Scientist: What is the target?

Colleague: An auto-transporter adhesin head GIN domain-containing protein from unclassified Gemmatimonadota, possibly just one domain of it. The site consists of β-strands and adjoining loops.

Scientist: The target sequence is MESEMKRQFRGAAFAAAPFLIGSAAHAQWSTPYSAPRNAVVDATGANKLEVEAAAGSLRVEGKPGLRQVQVTGTARSSSQQILNRIKLIAERRGDVVFIKADMPDQDWRLDGDNYSAALDLVIEVPQGINADVADGSGDTKIMNVGSLDATDSRLRMSVAM

The starting 66-residue minibinder is SSPRSLLAMRERRVDGRTVYDYWLRTPDGRTFTLRSDEPLSFDAHRDGDDYYLLDADGRPHRLRPA

Here is the predicted structure of the unmutated complex.
Amino acid sequence: MESEMKRQFRGAAFAAAPFLIGSAAHAQWSTPYSAPRNAVVDATGANKLEVEAAAGSLRVEGKPGLRQVQVTGTARSSSQQILNRIKLIAERRGDVVFIKADMPDQDWRLDGDNYSAALDLVIEVPQGINADVADGSGDTKIMNVGSLDATDSRLRMSVAM
Amino acid sequence: SSPRSLLAMRERRVDGRTVYDYWLRTPDGRTFTLRSDEPLSFDAHRDGDDYYLLDADGRPHRLRPA
Repeated sequence: MESEMKRQFRGAAFAAAPFLIGSAAHAQWSTPYSAPRNAVVDATGANKLEVEAAAGSLRVEGKPGLRQVQVTGTARSSSQQILNRIKLIAERRGDVVFIKADMPDQDWRLDGDNYSAALDLVIEVPQGINADVADGSGDTKIMNVGSLDATDSRLRMSVAM
Repeated sequence: SSPRSLLAMRERRVDGRTVYDYWLRTPDGRTFTLRSDEPLSFDAHRDGDDYYLLDADGRPHRLRPA
């Protein structure tokens, strides 16, 4: 009976579901060190969010009723020395709230060993703020902003929301 | 660095109901959209040249090329 139901489904052939390969390449091999990087910036009267992202995931969430930008970040790295160099810049610049993942800006390879650094960001913003996002190399998820311009080194995306 | 996907969503109120607009930019620069009457998973899945989001029951909803 189970095999007949399987044949009748359009193969929602989600073979991707059984792959756990990403779990096998566990983060402890690459970035076992982590620490929070949090910030809050006044957004009263601001009309723009600028984010200069880096390696790591980025999530921007527009929320009703906020008068500030709230940044919850997780720095991750292959060593404590690298972790100490991962910084979050978050500040008000006129009508703009500026957020930057400040990563080591040179090749950190010592003798060719595994070096990695990332800053995962969750940014809660006033609903309706215009968001400009640049330089991210991880997956980006954006919800409920006023507009979105997203640029990386190869591609641009503009969406009126 | 490898190209990454971007997924965006906007909730709107229409006649007392919440409508969800989704946008996807794929790593190769193509743009897809989908309007839904229900929230979908905020993770894009690929099937050949198509992309889809899952609803709460695990059913796929295909995005359309923009």

How do they meet?

Colleague: The binder's first strand pairs backbone to backbone with target Thr140, Ile142 and Asn144, while its second lies against target Met157, Val159 and Met161. Every structure and change in binding here is computed, and none is confirmed by measurement.

Scientist: What does Arg10Tyr do, in the binder's first strand?

Colleague: Predicted affinity falls sharply. Arginine lies against target Met161 and hydrogen-bonds to its backbone. Tyrosine instead settles among target Ile142, Leu148, Ala150, Met157 and Val159. That mostly hydrophobic patch could suit a ring, but the pose shifts, and binder Trp23 and Arg25 lose contacts, which may outweigh the gain.

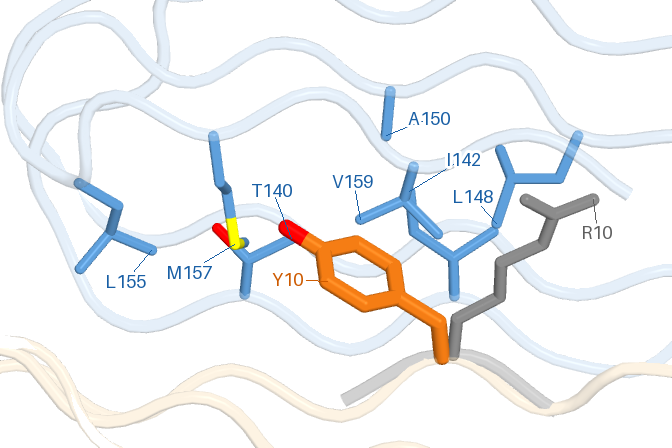
Arg10Tyr near target Ile142, Leu148 and Val159, with the old binder overlaid on the new pose, the old side chain gray, the new orange and target residues blue. Each close-up shows one of several predicted models, with close polar atoms joined by dashes; only those that persist from model to model count as bonds in the text.

Scientist: And Ser5His, in the opening loop, together with Arg10Lys?

Colleague: The pair outperforms the start in silico and becomes the best design so far. His5 keeps serine's backbone pairing with target Thr140 and adds a backbone hydrogen bond to Asp139. Lys10 keeps arginine's hold on Met161 and also reaches the backbone of target Val145. Either mutation could be responsible.

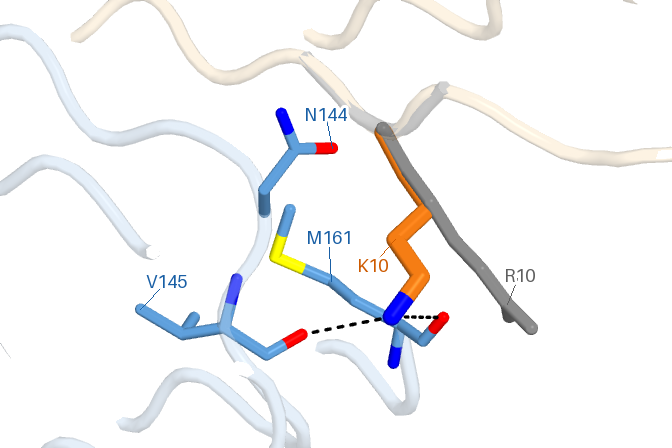
Arg10Lys beside target Asn144, Val145 and Met161.

Scientist: Building on that, how does Arg4Lys fare in the same loop?

Colleague: Predicted binding is about unchanged, so arginine stays. Both side chains rest on target Ser137 and Gly138, but lysine lacks arginine's salt bridge to Asp139. That bridge appears dispensable.

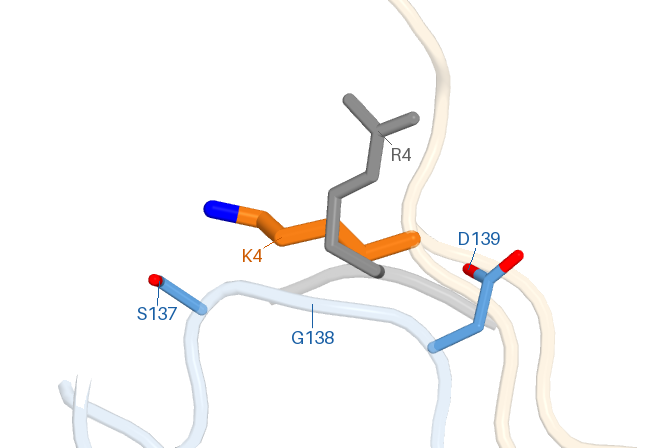
Arg4Lys beside target Ser137, Gly138 and Asp139.

Scientist: What about Leu6Tyr with Arg12Leu, both in the first strand?

Colleague: The calculation strongly disfavors them. Leu6 sits against target Thr140 and Met157, while Arg12 only grazes Ala160 and Met161. The variant has no reliable docked arrangement, so its contacts are unknown. Tyrosine might crowd leucine's space, but the two mutations cannot be separated.

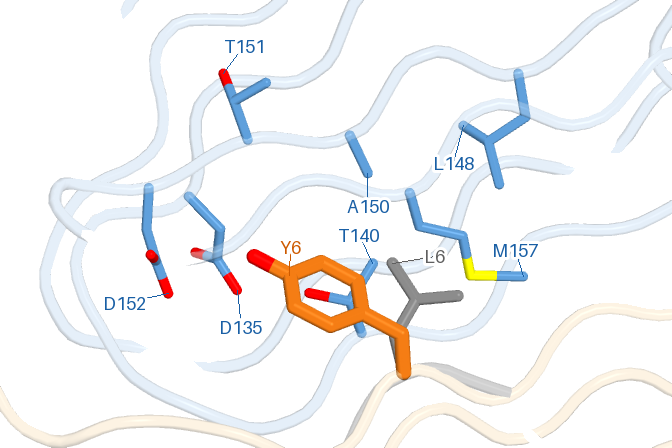
Leu6Tyr overlaid on the earlier pose, near target Thr140, Leu148 and Met157.

Scientist: Suppose the first strand takes Leu7Arg.

Colleague: Predicted binding is much weaker. Arginine keeps leucine's backbone bonds to target Thr140 and Ile142 and gains a salt bridge to Asp139, but it also puts positive charge against target Lys141. Binder His5 and Phe42 lose backbone hydrogen bonds. Repulsion from the lysine plausibly costs more than the bridge supplies.

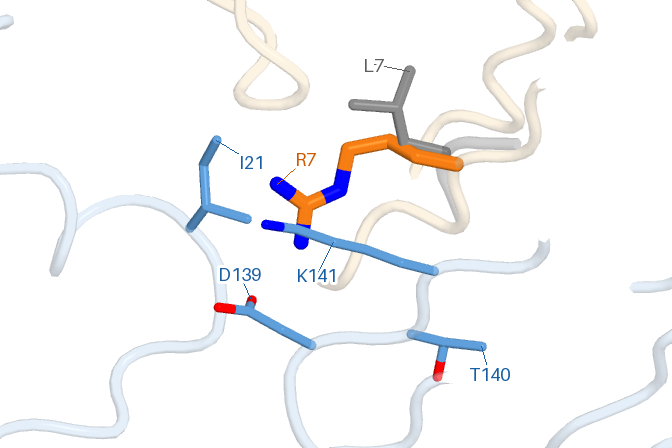
Leu7Arg near target Asp139, Thr140 and Lys141, with the old binder overlaid on the new pose.

Scientist: And Leu7Tyr?

Colleague: Predicted affinity rises, making this the best design so far. The backbone bonds at position 7 persist, and tyrosine now lies against target Lys141. An uncharged ring can cover a lysine's hydrocarbon stem without repelling its tip, which may help. Binder Thr31 also gains contact with target Met157, although His5 loses its backbone bonds and Lys10 its bond to Met161.

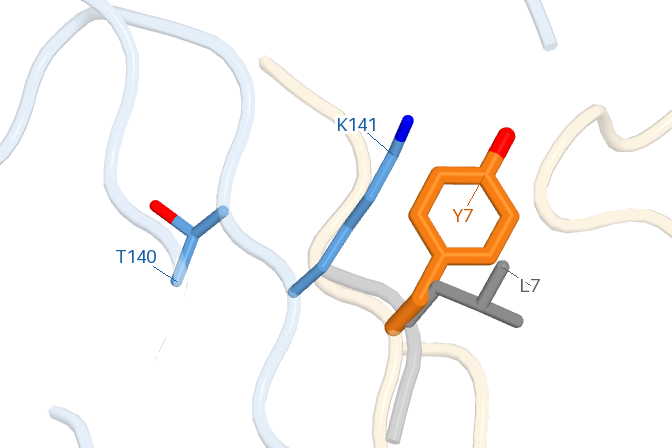
Leu7Tyr beside target Thr140 and Lys141.

Scientist: With Tyr7 carried forward, what does Arg4Leu do?

Colleague: It underperforms badly in silico. Arginine rests on target Ser137 and Gly138, whereas the leucine variant cannot be placed with confidence. A branched hydrophobic side chain may be a poor match for that polar loop.

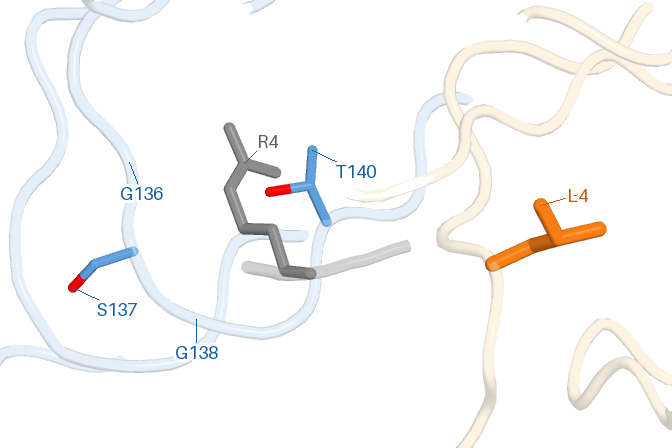
Arg4Leu overlaid on the earlier pose, near target Gly136, Ser137 and Gly138.

Scientist: How about Arg25Ala, in the second strand?

Colleague: The calculation rates it about level, and Arg25 stays. Arginine bonds to the backbone of target Ala150, forms a salt bridge with Asp152 and touches Leu155 and Met157. Alanine keeps only Met157, and binder Lys10 also loses its bond to Val145. The polar contacts may barely repay the cost of shedding water.

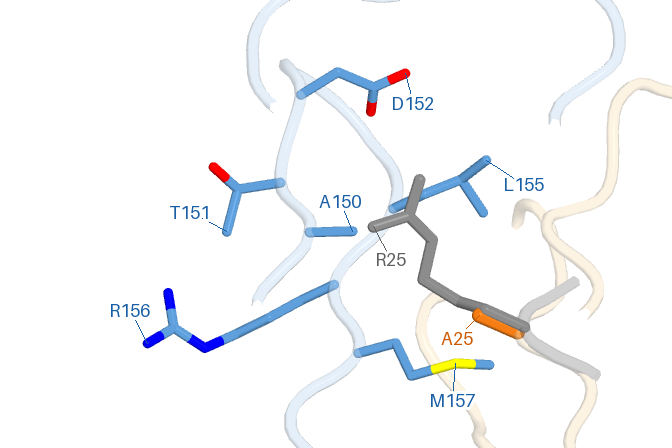
Arg25Ala near target Ala150, Asp152, Leu155 and Met157.

Scientist: What of the loop mutations Pro27Glu and Asp43Phe together?

Colleague: Predicted affinity drops steeply. Proline just brushes target Leu155, and glutamate just brushes Arg154 and Leu155. Neither residue at 43 holds a steady contact, though Asp43 pairs with target Lys141 in the starting design. Binder Trp23 and Thr31 lose Met157, while Lys10 and Phe42 regain hydrogen bonds. The mutated residues' own contacts do not explain the fall.

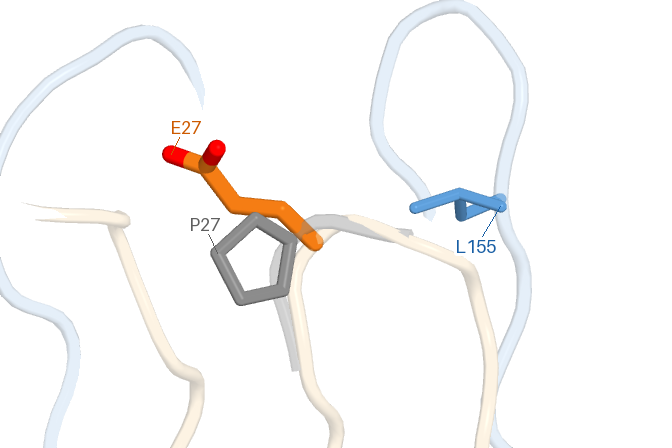
Pro27Glu beside target Leu155.

Scientist: What happens with Arg4Gln?

Colleague: Predicted affinity holds roughly steady, and arginine is retained. Glutamine keeps the contact with target Gly138 but not Ser137, and binder Lys10 lets go of Val145. Taken with lysine and leucine, this suggests that position 4 needs polarity more than charge.

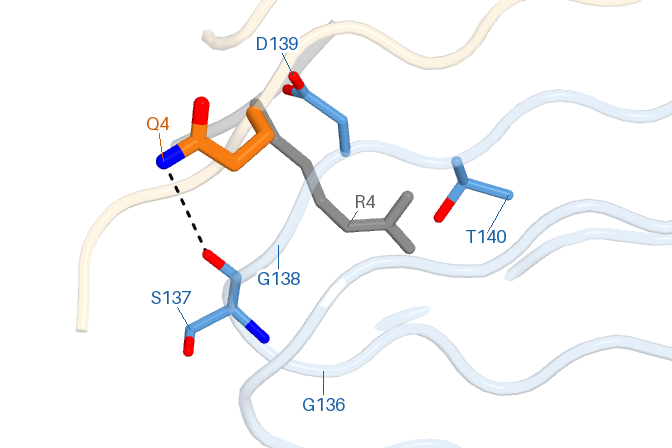
Arg4Gln beside target Ser137, Gly138 and Asp139.

Scientist: And Asp43Thr alone?

Colleague: It is heavily disfavored by the calculation. Threonine hydrogen-bonds to target Lys141, where aspartate has no steady partner. However, the pose shifts, binder Lys10 loses Val145, and Arg25 loses Asp152 and Leu155. Aspartate may help by shaping its loop or by keeping negative charge near Lys141.

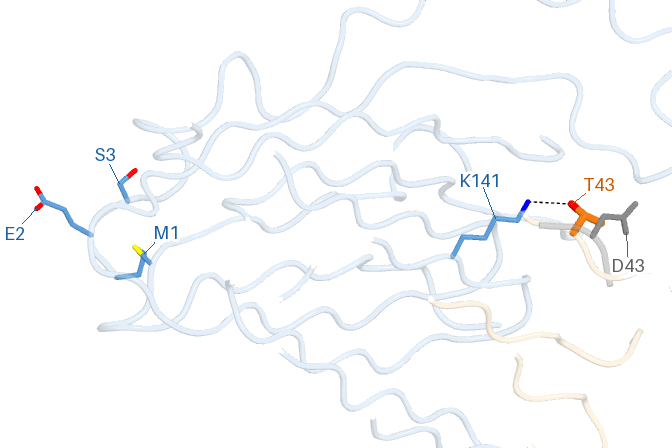
Asp43Thr with target Lys141, Met1, Glu2 and Ser3.

Scientist: Back in the first strand, what does Lys10Gln do?

Colleague: Predicted binding is weaker. Glutamine still lies against target Met161 but misses lysine's hydrogen bond to the Val145 backbone. A long side chain with a charged amine may suit that spot better. The bond alone is unlikely to explain it, since Arg25Ala and Arg4Gln lose it without evident cost.

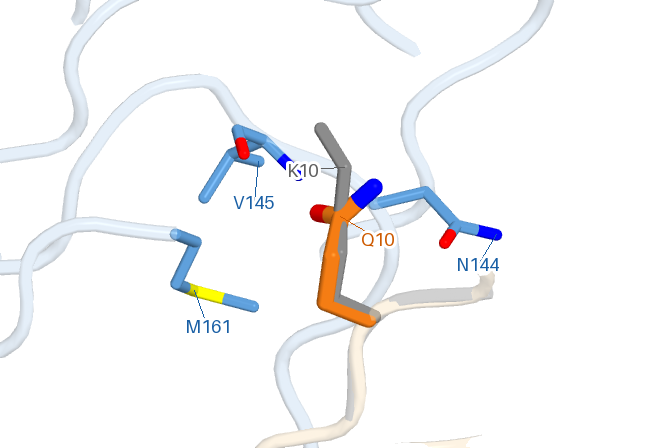
Lys10Gln beside target Asn144, Val145 and Met161.

Scientist: How does Tyr7Phe compare?

Colleague: It falls far short of the best design so far in silico. Phenylalanine keeps the backbone bonds to target Thr140 and Ile142 and the contact with Lys141. Elsewhere some hydrogen bonds return, while binder Trp23 and Thr31 lose target Met157. Tyrosine's hydroxyl therefore seems to matter beyond the ring itself, though its direct contacts do not show why.

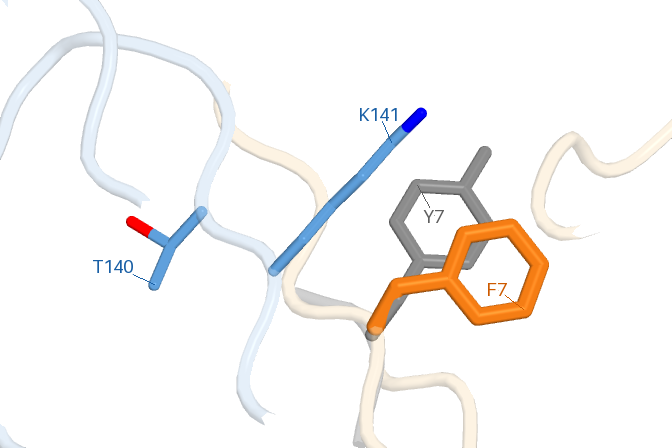
Tyr7Phe beside target Thr140 and Lys141.

Scientist: And Lys10Ala?

Colleague: The fall in predicted affinity is large. Alanine still touches target Met161 but cannot hydrogen-bond to Val145 as lysine does. New bonds from binder Phe42 and Asp43 to target Lys141 do not compensate. Alongside glutamine, this suggests that both length and a polar tip count here.

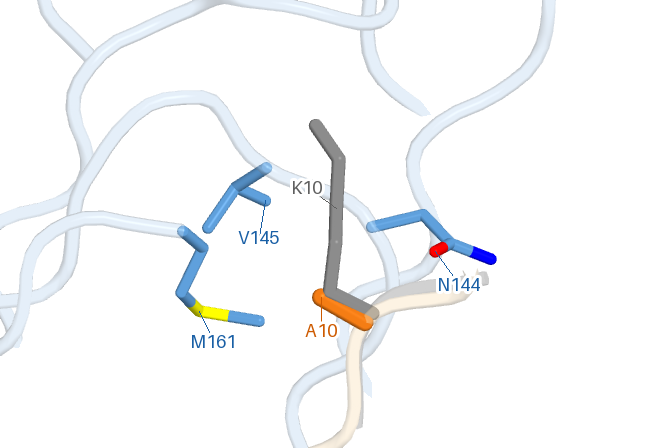
Lys10Ala beside target Asn144, Val145 and Met161.

Scientist: What about Trp23Tyr in the second strand, with Phe42Gly in a loop?

Colleague: Predicted binding is far weaker. Trp23 spans target Met157, Val159 and Met161, and Phe42 covers Lys141 and Met143. With both replaced, no dependable pose emerges. A smaller ring and a missing side chain would reduce hydrophobic cover and might loosen the binder's fold, but neither can be singled out.

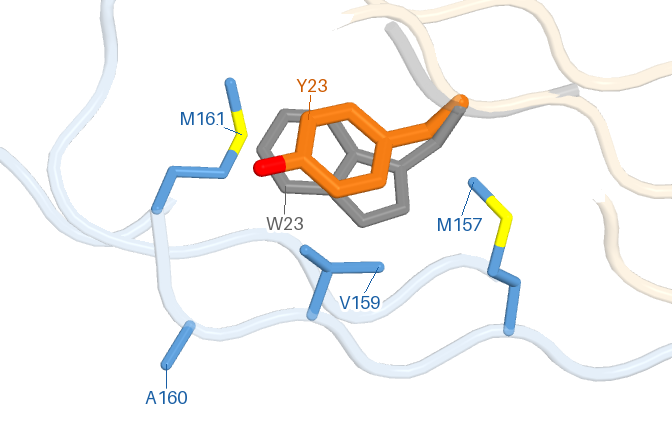
Trp23Tyr overlaid on the earlier pose, near target Met157, Val159 and Met161.

Scientist: And Lys10Arg combined with Trp23Phe?

Colleague: This variant underperforms by a wide margin in silico. Arginine stays against target Met161 without lysine's bond to Val145. Phenylalanine keeps Met157 and Val159 but lacks tryptophan's reach to Met161, and binder Arg12 loses its bond there too. A looser hold on Met161 could be the cause, despite gains at binder His5 and Glu11, though either mutation may contribute.

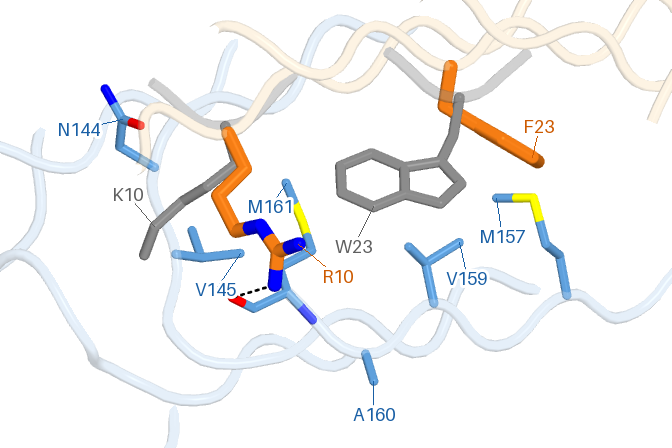
Lys10Arg and Trp23Phe near target Val145, Met157, Val159 and Met161.

Scientist: What comes of Arg4Tyr with Leu6Trp?

Colleague: The calculation disfavors the pair. Tyr4 adds target Asp139 to arginine's Ser137 and Gly138. Trp6 keeps leucine's Thr140 and Met157 and extends to target Ala150, Thr151, Asp152 and Leu155, while binder Thr31 loses Met157. Bulky rings beside aspartates might shield those charges from water, but the contacts do not settle which mutation hurts.

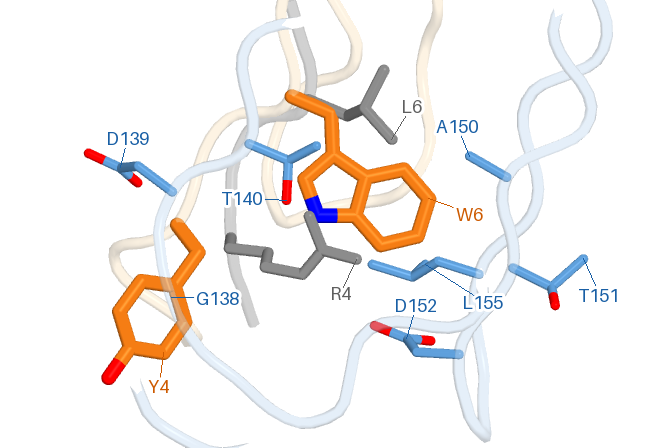
Arg4Tyr and Leu6Trp near target Asp139, Thr140, Ala150, Asp152 and Leu155.

Scientist: Which design comes out best overall?

Colleague: The one carrying Ser5His, Leu7Tyr and Arg10Lys. Its modelled interface is confident, and its predicted binding is much stronger than the start's. Its sequence is SSPRHLYAMKERRVDGRTVYDYWLRTPDGRTFTLRSDEPLSFDAHRDGDDYYLLDADGRPHRLRPA

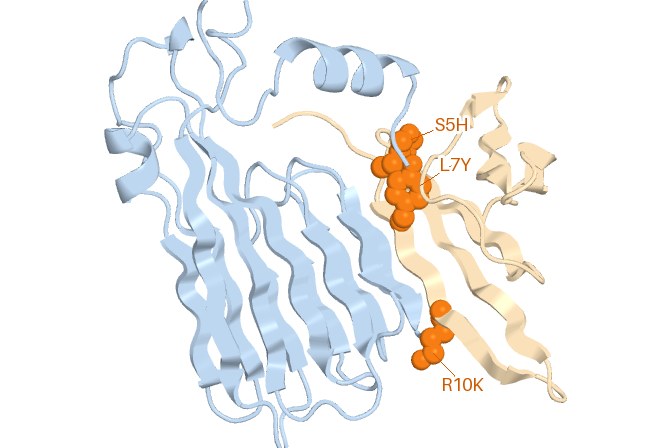
The final complex, with the target pale blue, the binder pale orange and side chains differing from the start as orange spheres.

Scientist: So what does this target want from a binder?

Colleague: The predictions favor a strand whose backbone, at binder positions 7, 9 and 11, pairs with target Thr140, Ile142 and Asn144. They prefer tyrosine at 7 against target Lys141, and lysine at 10 beside Val145 and Met161. Binder Leu6, Met9, Trp23 and Phe42 cover the hydrophobic surface around target Met143, Met157, Val159 and Met161, although none is changed alone. Position 4 accepts a long polar side chain, position 25 tolerates alanine, and Asp43 is best kept.

The calculations argue against positive charge beside target Lys141, dropping the hydroxyl at 7, leucine at 4, and short or aromatic side chains at 10. Extra contacts that come with a shifted pose are not favored either.